User: What kind of surface does the binder cover on this target, a restriction endonuclease from an unclassified Paenibacillus, or possibly one domain of it?
Target sequence: MSFNNSFPPERMYPNAELSPEEYELFVLNYFRKTYPFAEIAHRKDIVGFDGVYNIDLTIRFEELGVHFLVLVECKHHKSPVKRDYVQVLKDRIRSSGAHKGILVSSSSFQCGATTYAKAHNIALIRVINDEFRYEIRSNRVP
Starting binder: DEEDKEEIKKLFKAAVKIYQAYFDSYYDDPDDPSPEEFEERLQELEDEFYPLIKELIEAGANIKQVEFLIFLF

The two are predicted to dock like this:
Amino acid sequence: MSFNNSFPPERMYPNAELSPEEYELFVLNYFRKTYPFAEIAHRKDIVGFDGVYNIDLTIRFEELGVHFLVLVECKHHKSPVKRDYVQVLKDRIRSSGAHKGILVSSSSFQCGATTYAKAHNIALIRVINDEFRYEIRSNRVP
Amino acid sequence: DEEDKEEIKKLFKAAVKIYQAYFDSYYDDPDDPSPEEFEERLQELEDEFYPLIKELIEAGANIKQVEFLIFLF
């Protein structure tokens, strides 16, 4: 009986040859399926009070007179996501007045990134073999 | 029915207001809360927010649209 440590790691990247833009579009397709009522845009400039920021994906939803904005950043590289990537996203949320941020990564999150994201209600999604898994979301279980 | 629609709209706006009040303080606060402090705040938010979501569903709100509110939380 082989041990689990001899199996391919769960950290294989989906579509490893995808460019950053192709990865963003792959992630965009996921969010369109998950939130069919939302407007999802790719590489849109968002004006904040202290600058203009090009965001990988934006999710906009309007219902009953309320406008929502969610910022999504995609990281498609081999190294684990550091805390500073999450800090940049937090600052863009603060600047733009967005309601939530999501950082999507094909690689793992460093402990400092996870701790920071949890403290600031920033969602972290890890993508393994086309499977989207929240590492940080909320404590709400359906 | 128009009464159900108005009730749904009222509940929806209340849920958004609660969410925004709780999470605005996260983005303005320079200090990171401890894991215990975060869990306590989240439990308080859940205790206030979840009953409104339940009322929305019971009033006949579109469940797909309500799923986005839950995601924000």

Advisor: It covers a patch of strands, helices and loops where hydrophobic side chains mix with polar and charged ones. Every structure here, and every gain, loss or tie, is a computed estimate rather than a measurement.

User: How does F71M, in the binder's third helix, fare?

Advisor: It ties with the start in silico and is not kept. The starting binder has no reliable placement on the target. In the mutant, the flexible M71 rests against target Y35, and its backbone hydrogen-bonds to K100.

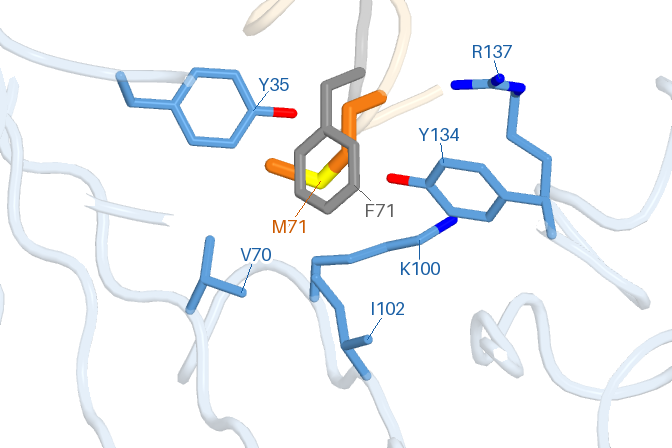
F71M near target Y35, K100 and I102, with the old side chain gray, the new one orange and target residues blue. The close-ups each come from a single predicted structure, whose polar contacts are dashed; a bond that most other predictions lack is treated as absent in the text.

User: What about F73V, at the binder's tail?

Advisor: The mutant draws level with the start, which stays. The small valine only grazes target K100, N121, S138 and N139, probably too lightly to anchor anything.

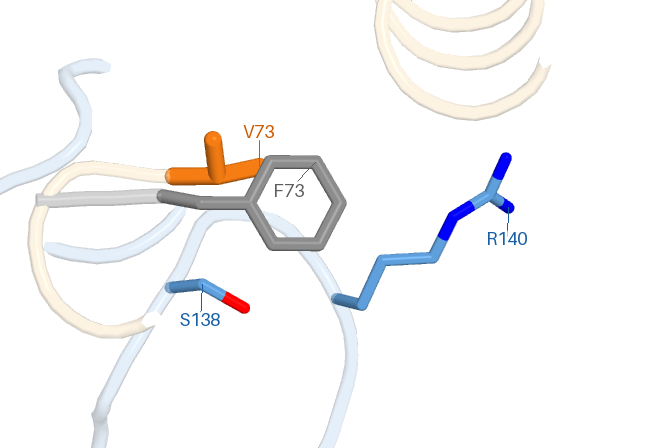
F73V with target S138 and R140.

User: And E46L, in the second helix?

Advisor: It makes no appreciable difference. Trading a negative charge for a hydrophobic side chain leaves the binder's position unresolved.

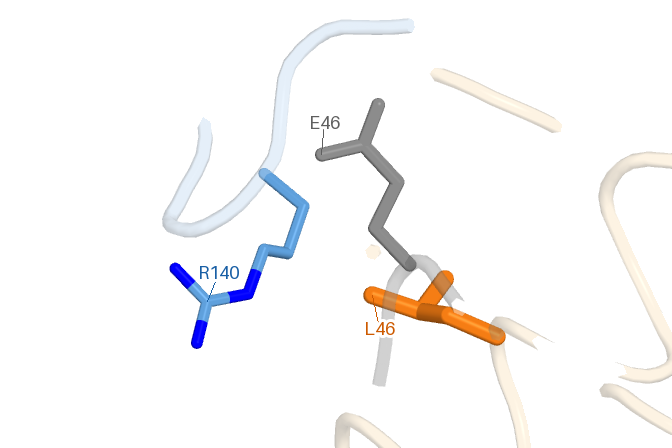
E46L beside target R140.

User: What does F73L do?

Advisor: It matches the start in silico. Leucine keeps the tail hydrophobic without the ring, but no dependable pose emerges.

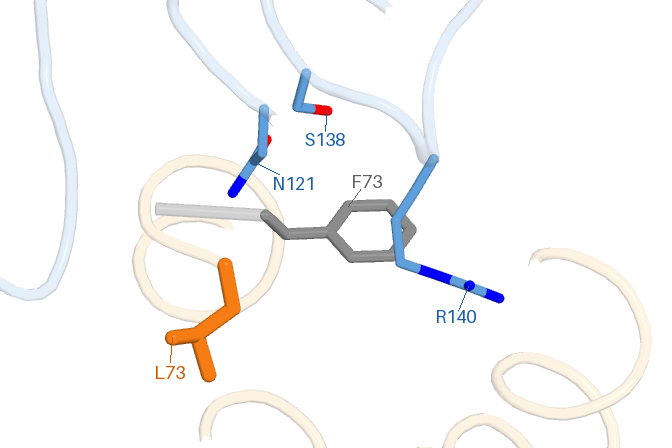
F73L with target N121, S138 and R140.

User: How about D29N, in the loop after the first helix?

Advisor: The result is neutral. Asparagine removes the charge while keeping the shape, and the docking remains uncertain.

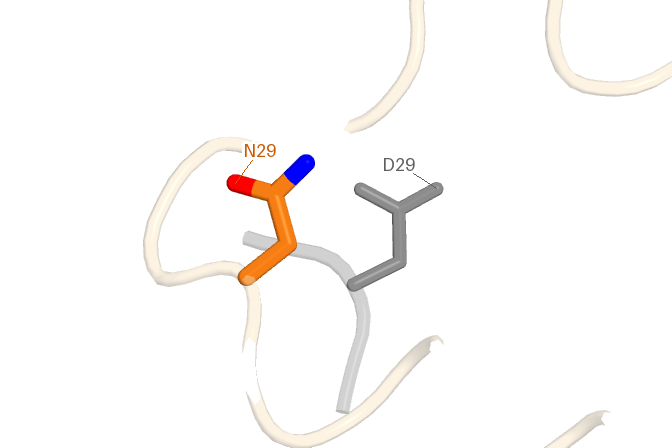
D29N, with no target residue close enough to draw.

User: And F68H, in the binder's third helix?

Advisor: This mutant performs about as the start does. The ring becomes smaller and more polar, but neither version docks clearly enough to show which the target prefers.

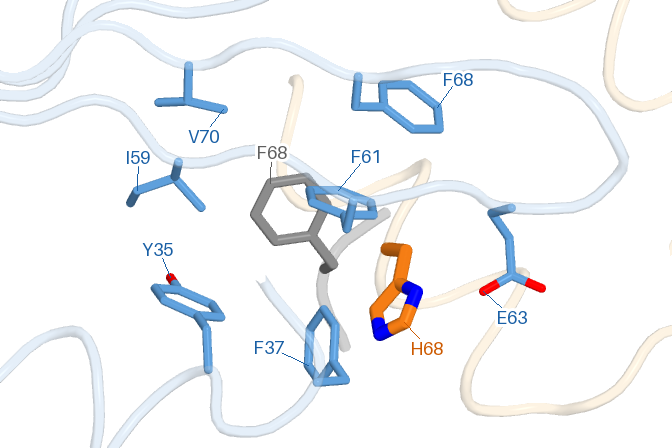
Binder substitution F68H with target Y35, F37, F61 and F68.

User: What happens with F12N, in the first helix?

Advisor: It underperforms the start in silico and is dropped. Neither has a trustworthy pose, so contacts cannot explain it. Asparagine favors helices poorly and offers little hydrophobic surface, which may unsettle the binder's fold.

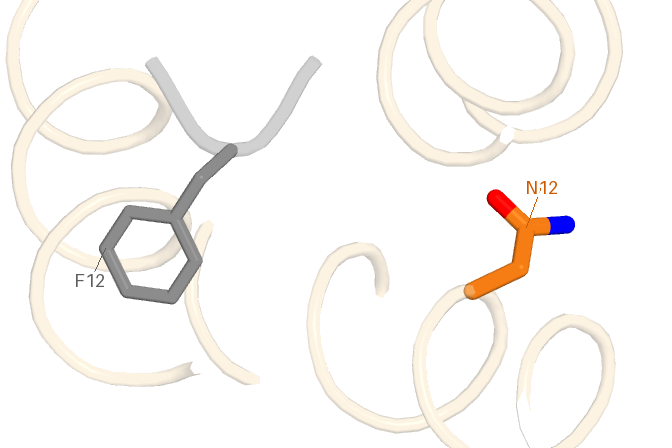
F12N, with the old binder laid onto the new pose and no target residue near enough to draw.

User: And I70N, in the third helix?

Advisor: It comes out even with the start, which remains the reference. The polar asparagine finds no lasting partner on the target.

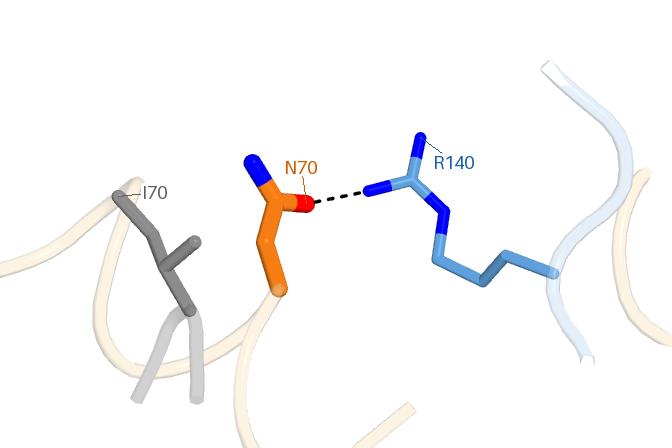
I70N near target R140.

User: How does I8K, in the first helix, compare?

Advisor: In silico, it underperforms the start and is set aside. There is no settled interface to interpret, though a charge replacing isoleucine could disturb packing between the binder's helices.

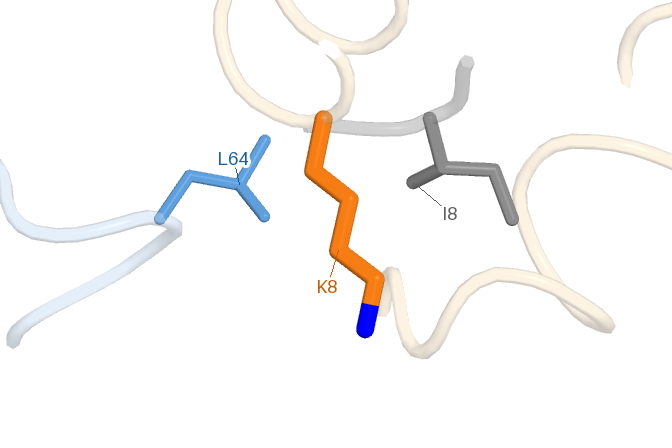
I8K beside target L64.

User: What about Y26F, also in the first helix?

Advisor: It outperforms the start in silico by a wide margin, becoming the best design so far. The previously unplaced binder now docks with F26 against target H120, N121 and N139. Only a hydroxyl is removed, which suggests that the bare ring fits here without the cost of burying a polar group.

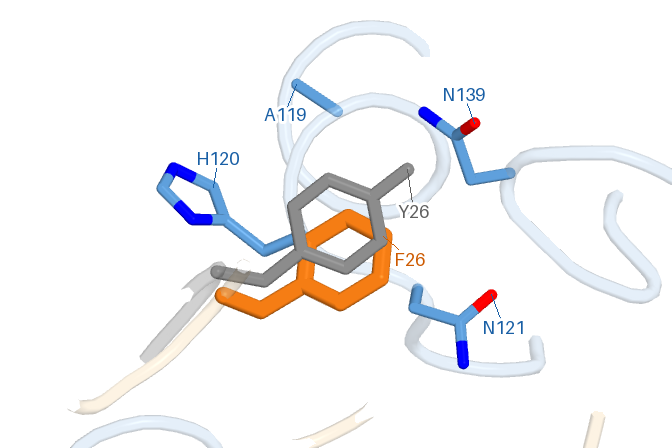
Y26F with target A119, H120, N121 and N139.

User: What does F71M do on top of Y26F?

Advisor: The mutant outperforms Y26F alone in silico, so both substitutions carry forward. F71 lies against target Y35, V70, K100, I102 and Y134, whereas M71 keeps only Y35, so added contact is not the explanation. Methionine may fit this largely hydrophobic patch with less strain, a benefit that perhaps shows only once F26 helps seat the binder.

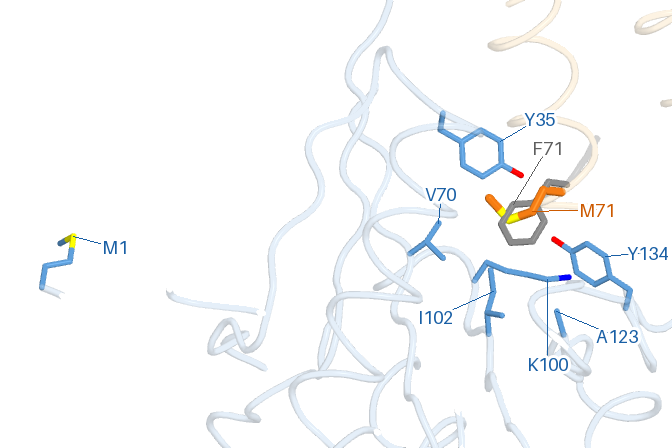
F71M with target Y35, V70, K100, I102 and Y134.

User: And F23H, in the first helix?

Advisor: It heavily underperforms Y26F/F71M in silico and is discarded. F23 packs against target I93, A98 and H99. Histidine keeps H99 and hydrogen-bonds to the A98 backbone, but loses I93. Elsewhere, binder Y22, F26 and Y27 lose contact with target R140, N139 and R94, respectively, while binder F38, Y50 and Q65 gain contacts. The hydrogen bond apparently cannot replace hydrophobic packing on I93.

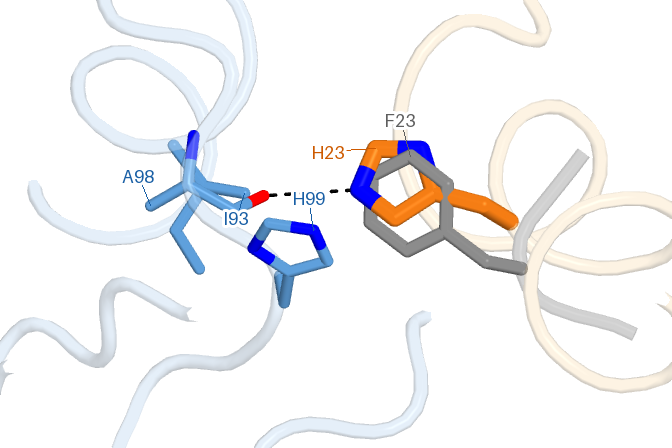
F23H with target I93, A98 and H99.

User: How does F73M fare?

Advisor: In silico, it falls far short of the best design so far and is not kept. F73 only brushes target K100, N121, S138 and R140, while M73 hydrogen-bonds to K100 through its backbone. Binder D32 and F38 gain contacts around target K118 to H120, but binder Y22 loses N121 and R140, and F26 loses N139. The tail may influence how a docked binder sits, which could go unseen with valine and leucine in the unplaced start.

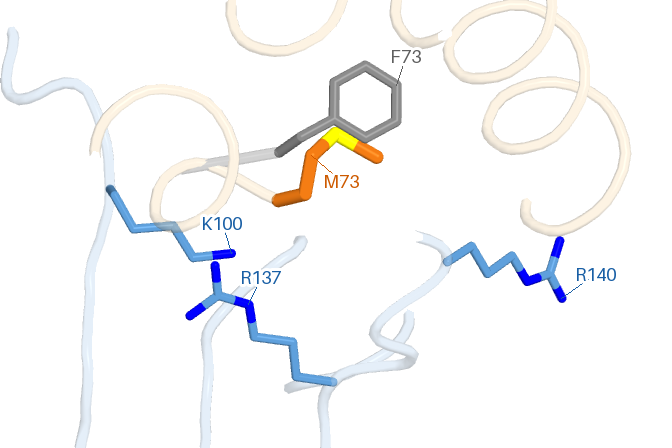
F73M with target K100, R137 and R140.

User: What about Q43R, in the second helix?

Advisor: This mutant underperforms sharply in silico, so Y26F/F71M stands. Q43 hydrogen-bonds to target R140, whereas R43 holds no stable contact, plausibly because the two arginines repel. Binder Y22 also loses its hydrogen bond to target N121, and binder Y27 leaves R94.

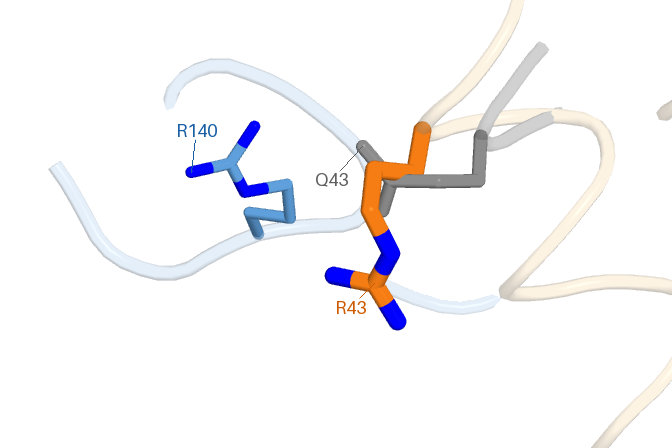
Q43R beside target R140.

User: And K64Q, in the third helix?

Advisor: It underperforms the best design so far by a large margin in silico and is left behind. K64 packs on target F37, and Q64 touches both P36 and F37. Binder F38 gains target A119, while binder Y22 loses N121 and R140. The local contacts do not explain the drop, though lysine's charge or length may help position the helix.

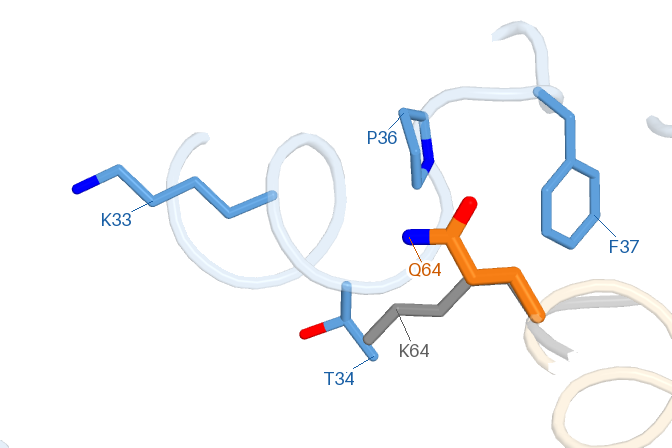
K64Q with target K33, T34, P36 and F37.

User: What does Q65K, next door, do?

Advisor: It outperforms Y26F/F71M in silico and is kept. Like glutamine, lysine packs on target F37 and F61, but it adds a salt bridge to E63, the likely source of the gain. Binder K64 picks up target P36, and M71 picks up K100. Binder Y22 loses N121 and Y27 loses R94 here too, so those losses alone probably do not explain the earlier declines.

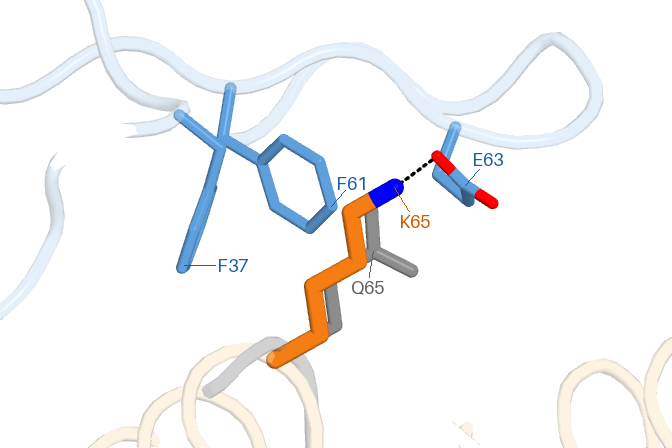
Q65K with target F37, F61 and E63.

User: Which design is best overall?

Advisor: Y26F/Q65K/F71M, which far outperforms the start in silico and has a confidently predicted interface.
Final binder: DEEDKEEIKKLFKAAVKIYQAYFDSFYDDPDDPSPEEFEERLQELEDEFYPLIKELIEAGANIKKVEFLIMLF

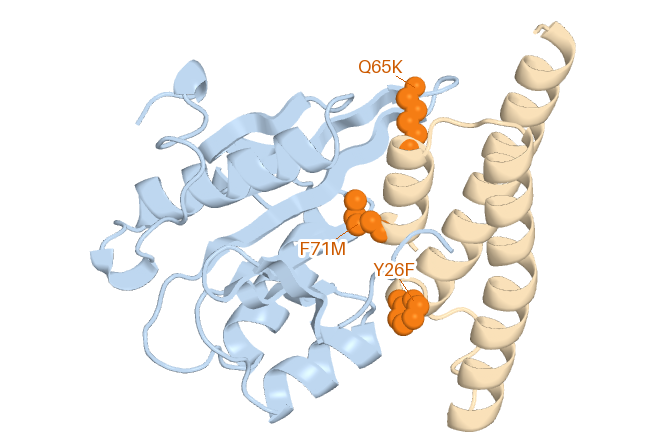
The final complex, with the target pale blue, the binder pale orange and side chains that differ from the start as orange spheres.

User: What does this target want from a binder?

Advisor: The predictions favor an interface carried mainly by the binder's first and third helices. On the first, they favor phenylalanine at 26, against target A119, H120 and N121, and at 23, against I93 and H99. Binder Y19 and Y27 hydrogen-bond to the backbones of target H99 and H120, though neither is varied, and binder F12 covers target E63, L64 and F68.

On the third helix, they favor flexible, hydrophobic methionine at 71, against target Y35, V70, K100 and I102. Lysine suits 65, where it pairs with target E63, and 64, where it lies on P36 and F37 and hydrogen-bonds to the K33 backbone. Binder F68 fills an aromatic patch including target Y35, F37 and F61, and the backbone of binder F73 hydrogen-bonds to N121 and R137.

The modelled results argue against tyrosine at binder position 26, histidine at 23, glutamine at 64, methionine at 73 and arginine at 43, near target R140. They also favor keeping 8 and 12 hydrophobic. Ties obtained before the binder has a settled pose say little about what a position tolerates once it docks.